# Covering an Acidic, Tryptophan-Bearing Face of an Acyl Carrier Protein

## The target surface

The target is an acyl carrier protein from an unclassified *Pseudomonas*, one of a family that carries growing acyl chains between enzymes. The binder, a 69-residue minibinder, covers a face made mostly of helices. One part is a run of acidic residues, another a cluster of methionine and tryptophan side chains, and a third a patch of isoleucines beside an arginine. Charged and oily surfaces therefore lie close together. All structures and outcomes here are computed, not measured, and experiments could show different effects on binding.

Target sequence: METKRDKTQLTKAIIDLFVSTIGFIPRDAVTLKTNFIRDFAIIDDDLTCFMMQVKWQYQLKPEAGDWERIETIEEVVDLILAKPDL

Starting design: NNNRKKLSAKMLKKLKELLKKMGPKARKEMVEFLEKMAENGDLDDDDVEFMVALFKHFSRRLKEWLKKQ

The predicted pose of the binder on its target:
Amino acid sequence: METKRDKTQLTKAIIDLFVSTIGFIPRDAVTLKTNFIRDFAIIDDDLTCFMMQVKWQYQLKPEAGDWERIETIEEVVDLILAKPDL
Amino acid sequence: NNNRKKLSAKMLKKLKELLKKMGPKARKEMVEFLEKMAENGDLDDDDVEFMVALFKHFSRRLKEWLKKQ
């Protein structure tokens, strides 16, 4: 069973990717509870770029319905943790 | 891992239409990213379909958020 340490490391990596992709967002303002649109009004093309990079970097093959219901950093992290490497 | 795949004409058309809707900066970044995926053999029809679905979803959510402001 994976420890909390793995979620912590993944969270850091996802926040780093989020900040690098979106720009103009201070890293210390981003948490697991950050909601992409409600908190920062991030526009659709930037969110699409971010999510495609997540999908590719973690070699995920999700259905679009799984990803389009994601609204927060934690939901991205949890989706990755729930999907084993295939 | 040699997973070379060709995009169908349908998906290529959808991808081009989506890219036209993106702002110039995001479009440039997306094109560069997609070229890297393609060079690695990682870009297929499922990837394009996923990207189109994501964009439609976030566009819908953003419009909903704008109505509340």

In the starting model, the binder's helices 2 and 3 and the loops beside them make the contacts. Met22 and Ala26 lie against target Asp45, Phe33 and Phe50 cover the methionine and tryptophan cluster, and Trp65 reaches target Ile37 and Ala41. Each step below was tried on the incumbent, the best design so far.

## Helices 2 and 3 over the acidic run and the tryptophans

The first step was A26L, in helix 2, where the small Ala26 packed against target Asp45. Predicted affinity for the A26L variant went down, by a large margin, and the starting design remained the incumbent. The model found no reliable placement for the variant, so there were no new contacts to read. The bulkier leucine may not have fitted so close to the target.

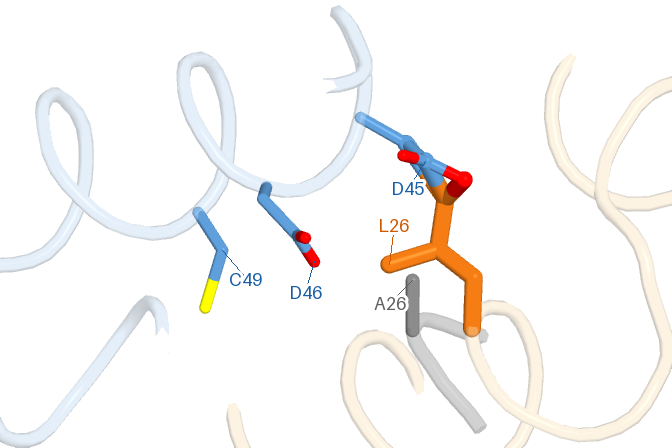
A26L in close-up, with the old side chain gray, the new one orange, and target Asp45, Asp46 and Cys49 blue. Here and below, any dashes link polar atoms that lie close in one sampled model; the text goes by what most predictions agree on, which may be fewer bonds.

The second step paired F50L with S59R, both in helix 3. Phe50 covered target Met52, Lys55, Pro62, Glu63, Ala64 and Trp67, while Ser59 hydrogen-bonded to Asp44. The pair left the design a weaker binder, by prediction, and the incumbent stood. Leu50 kept only Met52 and Trp67, whereas Arg59 formed salt bridges with Asp44 and Asp45. The smaller side chain at 50 probably cost more than the new charge pairs returned, though the two were not tested apart.

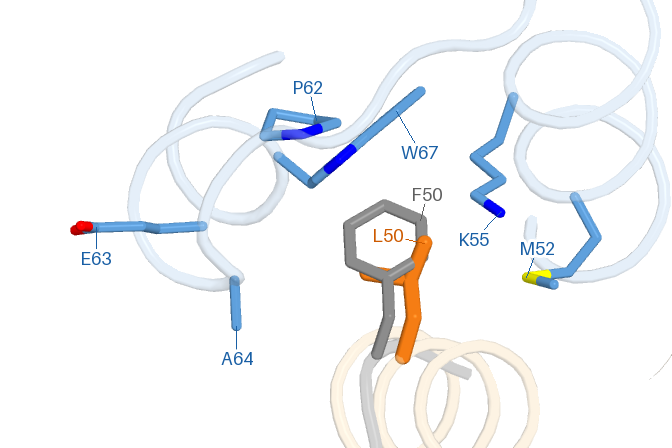
F50L beside target Met52, Lys55, Pro62, Glu63, Ala64 and Trp67.

The third step was F33R, in helix 2, where Phe33 packed on target Met52, Gln53 and Trp56. The model said that F33R weakened the interface with the target, and the incumbent was kept. Arg33 hydrogen-bonded to Gln53 and still touched Trp56, but lost Met52, and binder Asp42 lost its contacts with Trp56. A charged side chain is probably a poor match for the oily part of this site.

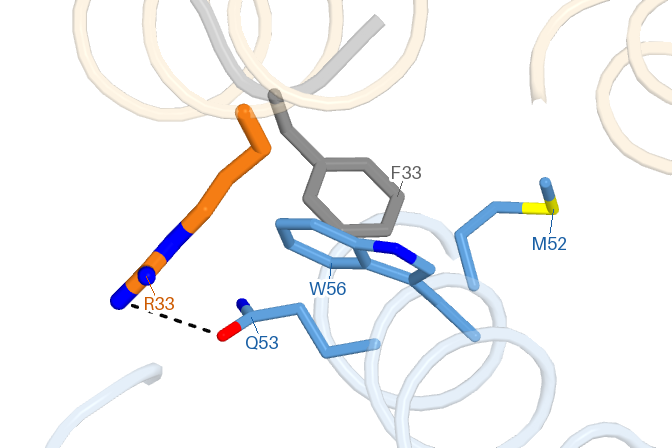
F33R beside target Met52, Gln53 and Trp56.

The fourth step combined M30I in helix 2 with F58M in helix 3. Met30 packed on target Thr48 and Cys49, and Phe58 on Asp44, Leu47 and Met51. When both were introduced into the incumbent, predicted binding was greatly weakened, so neither was carried forward. The variant's position on the target could not be modelled with confidence, so the contacts explain nothing here, and the result cannot be divided between the two.

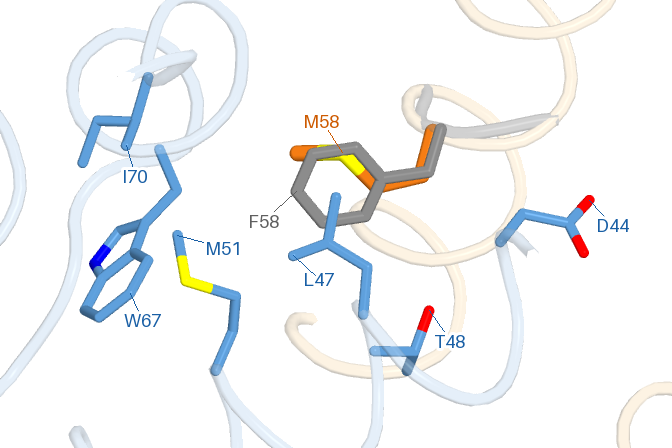
F58M, with target Asp44, Leu47, Thr48, Met51, Trp67 and Ile70 around it.

## The loop before helix 2

The fifth step was M22Q, in the loop leading into helix 2, where Met22 packed on target Asp45. Predicted affinity for the M22Q variant went down sharply, and the incumbent was unchanged. Again no dependable pose emerged. Glutamine is similar in length to methionine but more polar, which suggests that this position relies on a hydrophobic side chain.

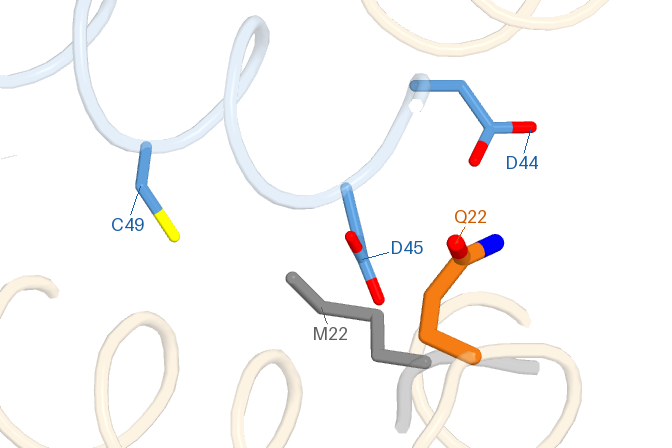
M22Q laid onto the earlier design's pose, near target Asp44, Asp45 and Cys49.

The sixth step joined M22F, at the same loop position, with H57N in helix 3. His57 packed on target Glu68, and its side chain hydrogen-bonded to that residue's backbone. The pair left the design a stronger binder, by prediction, and became the new incumbent. Phe22 touched Thr48 and Cys49 as well as Asp45, while Asn57 kept its packing on Glu68. The larger aromatic ring probably helped by covering more of the target, but this step alone could not separate the two substitutions.

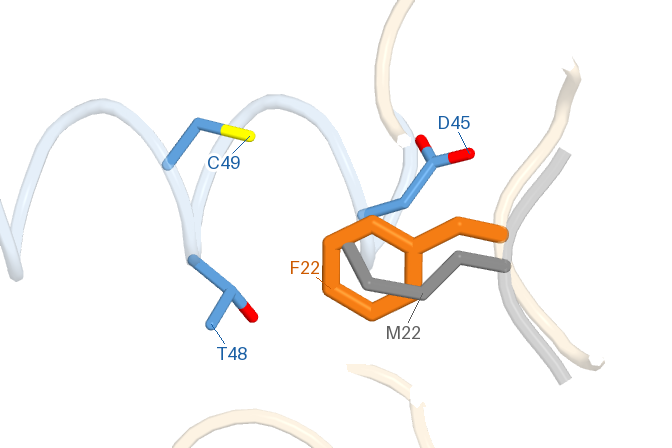
M22F beside target Asp45, Thr48 and Cys49.

## The middle of helix 3, and the loop again

The seventh step put M51V and L54I together in helix 3. Met51 packed on target Met52, and Leu54 made only light contact with Thr48, Met51, Met52 and Trp67. The model said that the pair weakened the interface with the target, and severely, so the incumbent stayed. Val51 still touched Met52, and Ile54 packed on Thr48, Met51 and Trp67. Elsewhere, binder Asn40 and Asp42 lost their packing on Trp56. These modest shifts do not account for so large a drop.

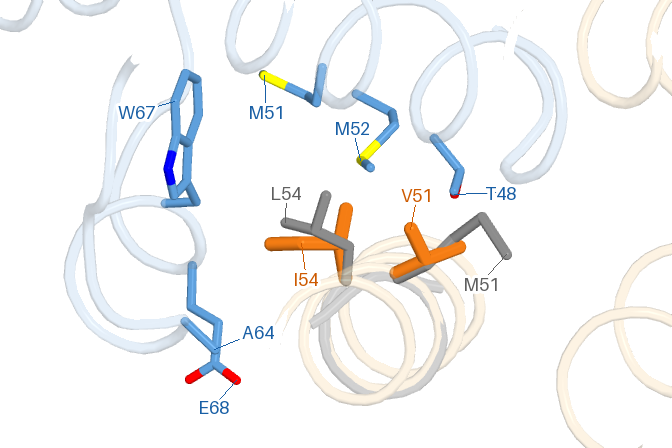
M51V and L54I, with target Thr48, Met51, Met52, Ala64, Trp67 and Glu68.

The eighth step was F22M, which restored the original loop residue while leaving Asn57 in place. Phe22 packed on target Asp45, Thr48 and Cys49. When F22M was introduced into the incumbent, predicted binding was weakened, and Phe22 was retained. Met22 held only Asp45, and binder Met30 lost Met52. This isolates position 22: the ring's wider coverage is the likely advantage.

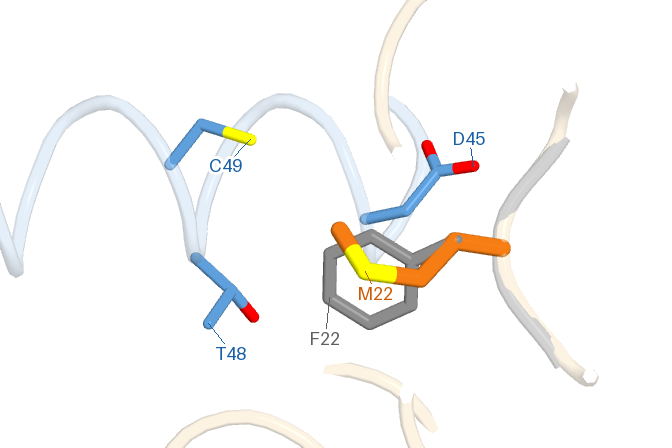
F22M beside target Asp45, Thr48 and Cys49.

## The far end of helix 3

The ninth step paired L62N with W65E. Leu62 packed on target Ile43, and Trp65 on Ile37, Arg38 and Ala41. Predicted affinity for the double variant stayed about the same, and the incumbent was kept. Asn62 made only glancing contacts, while Glu65 kept Arg38 alone of its three partners. Binder Phe58 and Arg61 both picked up Ile37, which may have offset part of the loss.

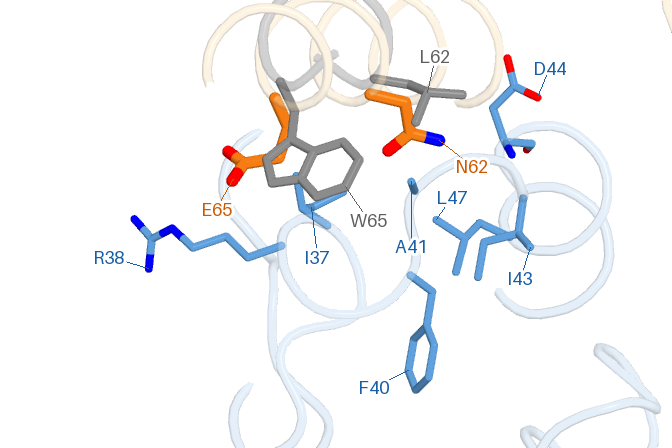
L62N and W65E, near target Ile37, Arg38, Phe40, Ala41, Ile43, Asp44 and Leu47.

The tenth step joined D42W, in the loop between helices 2 and 3, with W65M. Asp42 hydrogen-bonded to target Trp56 and packed on it, while Trp65 again covered Ile37, Arg38 and Ala41. The pair left the design a much weaker binder, by prediction, and was not carried forward. Trp42 held no lasting contact with the target, and Met65 lost Ala41. The lost hydrogen bond at Trp56 is one plausible cause, but the substitutions were not separated.

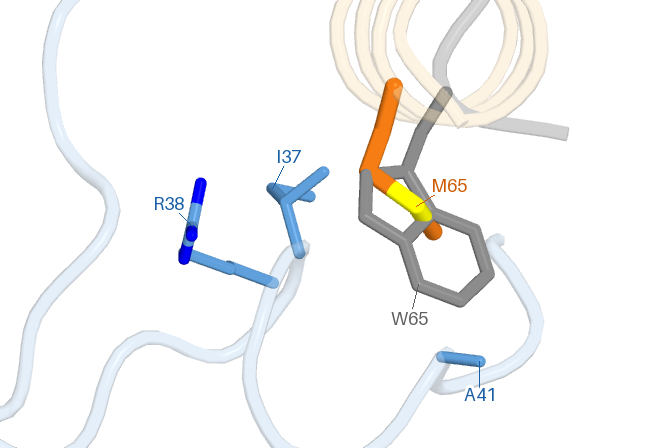
W65M beside target Ile37, Arg38 and Ala41.

## The side of helix 3 facing Trp67 and Glu68

The eleventh step was A53F, in helix 3, where Ala53 had no lasting contact with the target. The model said that A53F strengthened the interface with the target, and it became the new incumbent. Phe53 packed on Glu68, and binder Arg60 formed a salt bridge with the same residue. The larger side chain probably helped by reaching a surface that alanine could not.

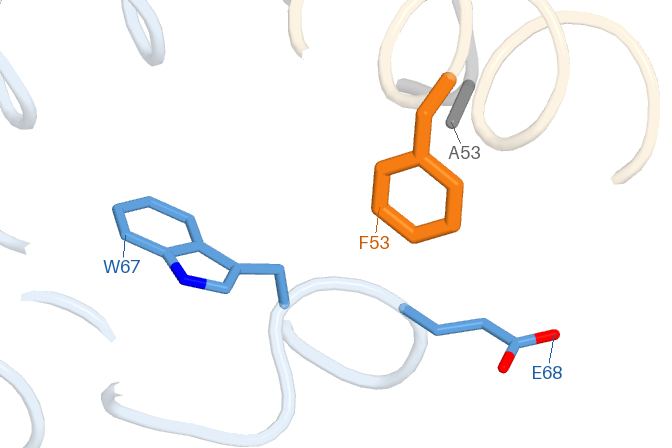
A53F beside target Trp67 and Glu68.

The twelfth step combined A26I in helix 2 with L62M in helix 3. Ala26 packed on target Asp45, and Leu62 on Ile43. When both were introduced into the incumbent, predicted binding was greatly weakened, so both were dropped. Ile26 now only grazed Asp45, Met62 touched its surroundings lightly, and binder Phe22 lost Cys49. Extra bulk at 26 may have disturbed the fit, although L62M could share the blame.

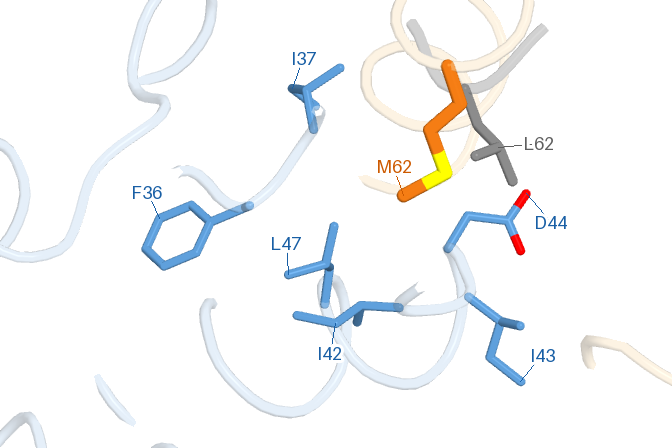
L62M, with target Phe36, Ile37, Ile42, Ile43, Asp44 and Leu47.

The thirteenth step paired F33L in helix 2 with R61K in helix 3. Phe33 packed on target Met52, Gln53 and Trp56, and Arg61's side chain hydrogen-bonded to the backbones of Glu68 and Ile70. Predicted affinity for the double variant went up, and it became the new incumbent. Leu33 kept all three of its partners. Lys61 kept the bond to Glu68's backbone and formed a salt bridge with Glu71. That pairing of opposite charges may have helped, but the gain belongs to the two substitutions jointly.

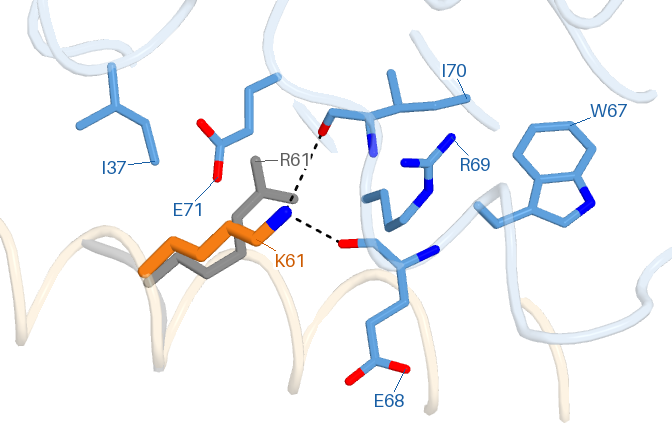
R61K beside target Ile37, Trp67, Glu68, Arg69, Ile70 and Glu71.

## Return to the core, helix 2 and the loop

The fourteenth step was F50G, in helix 3, where Phe50 packed on target Met52, Lys55, Pro62 and Trp67. F50G left the design a much weaker binder, by prediction, and the incumbent stood. Gly50 retained only a faint contact with Trp67. With no side chain, glycine probably left this part of the target uncovered.

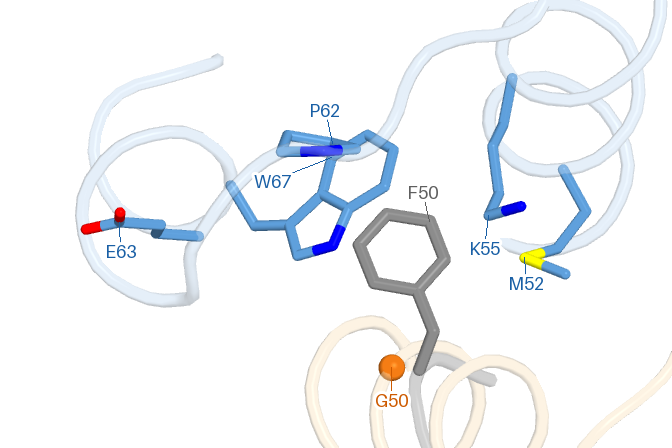
F50G beside target Met52, Lys55, Pro62, Glu63 and Trp67.

The fifteenth step was E29Y, in helix 2, where Glu29 sat near target Asp46, a residue of like charge. The model said that E29Y left the interface with the target about as strong as before, and the incumbent was kept. Tyr29 hydrogen-bonded to Thr21 and Gln53 and packed on Thr21 and Cys49. The contacts do not show why these additions brought no predicted gain.

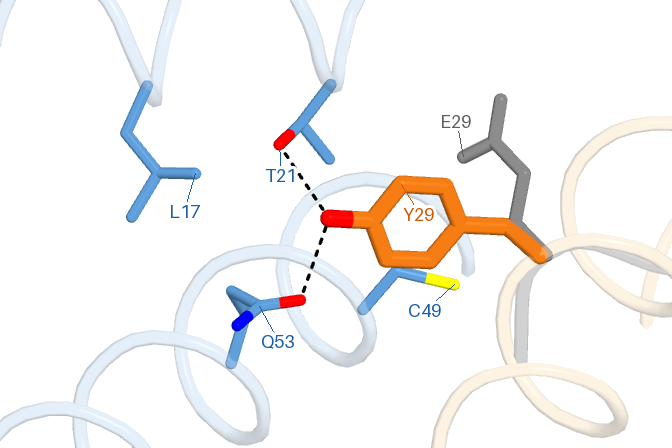
E29Y beside target Leu17, Thr21, Cys49 and Gln53.

The sixteenth step was F22P, in the loop, where Phe22 packed on target Asp45, Thr48 and Cys49. When F22P was introduced into the incumbent, predicted binding was greatly weakened, and Phe22 stayed. The model could not place this variant securely. Proline is smaller and lacks the aromatic ring, so it probably could not replace Phe22's coverage.

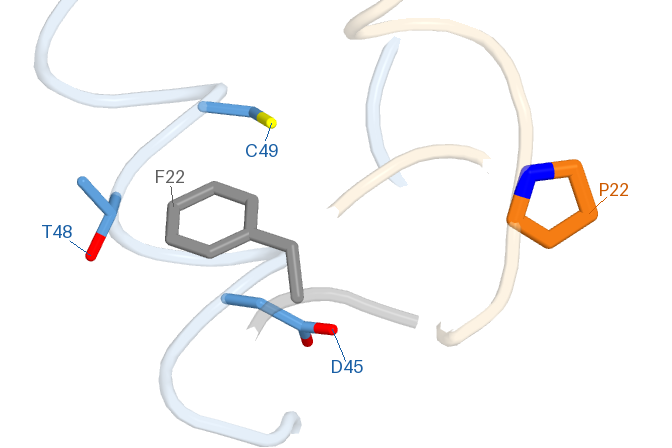
F22P laid onto the earlier design's pose, near target Asp45, Thr48 and Cys49.

The seventeenth step joined F55H with W65E, both in helix 3. Phe55 packed on target Asp44 and Asp45, and Trp65 on Ile37, Arg38 and Ala41. Predicted affinity for the double variant went down, and the incumbent was unchanged. His55 made only slight contacts, Glu65 lost Ala41, and binder Leu62 lost Ile43. The smaller, more polar histidine may have covered less, but the pair cannot be divided.

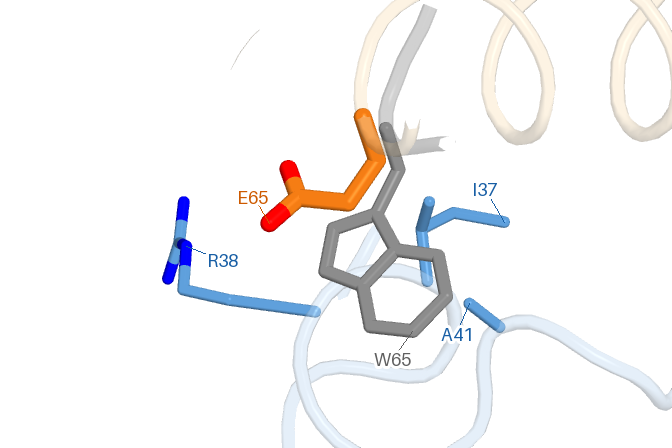
W65E beside target Ile37, Arg38 and Ala41.

## The final design

The overall best was the design from the thirteenth step, which carries M22F, F33L, A53F, H57N and R61K. It was predicted to bind far better than the starting design, with a confidently modelled interface.

Final design: NNNRKKLSAKMLKKLKELLKKFGPKARKEMVELLEKMAENGDLDDDDVEFMVFLFKNFSRKLKEWLKKQ

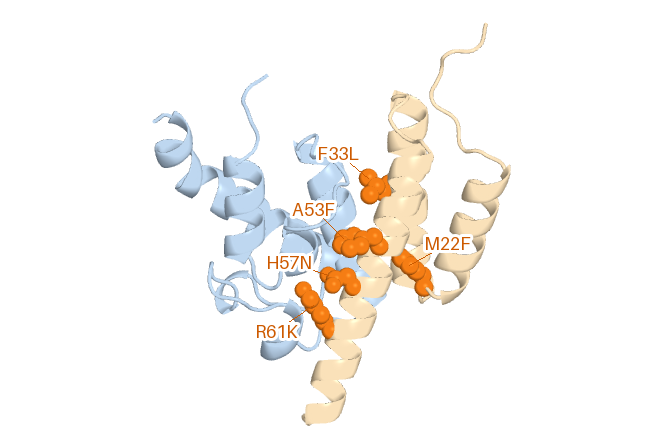
The whole final complex, with the target pale blue, the binder pale orange, and the side chains that differ from the start as orange spheres.

## What this target wants from a binder

The predictions favor broad hydrophobic side chains at a few positions. Position 22 has the clearest case: phenylalanine, over target Asp45, Thr48 and Cys49, outranked methionine in a direct test, and glutamine and proline both fared badly. Position 50 also favors phenylalanine, over Met52, Lys55, Pro62 and Trp67. Glycine there was very costly, and leucine lost ground alongside S59R. At 53, phenylalanine improved on alanine by reaching Glu68.

Position 33 needs a hydrophobic side chain against Met52 and Trp56. Arginine did worse there, while leucine served well in company with R61K. Lysine at 61, which pairs with Glu71, shares that credit. Position 26, beside Asp45, seems to want a small residue: leucine was harmful alone, and isoleucine appeared in a pair that failed badly.

Other lessons are less certain. Asp42, Phe55 and the pairs Met30 with Phe58 and Met51 with Leu54 are best left alone, since changes there were predicted to hurt, though never tested singly. Glutamate at 65 was neutral in one pair and part of a loss in another, so the need for tryptophan there is unsettled. Position 29 tolerated tyrosine without benefit, a reminder that added contacts do not guarantee a better prediction. Above all, the predictions advise against polar, charged or missing side chains where the binder covers the oily surface, and against added bulk at position 26.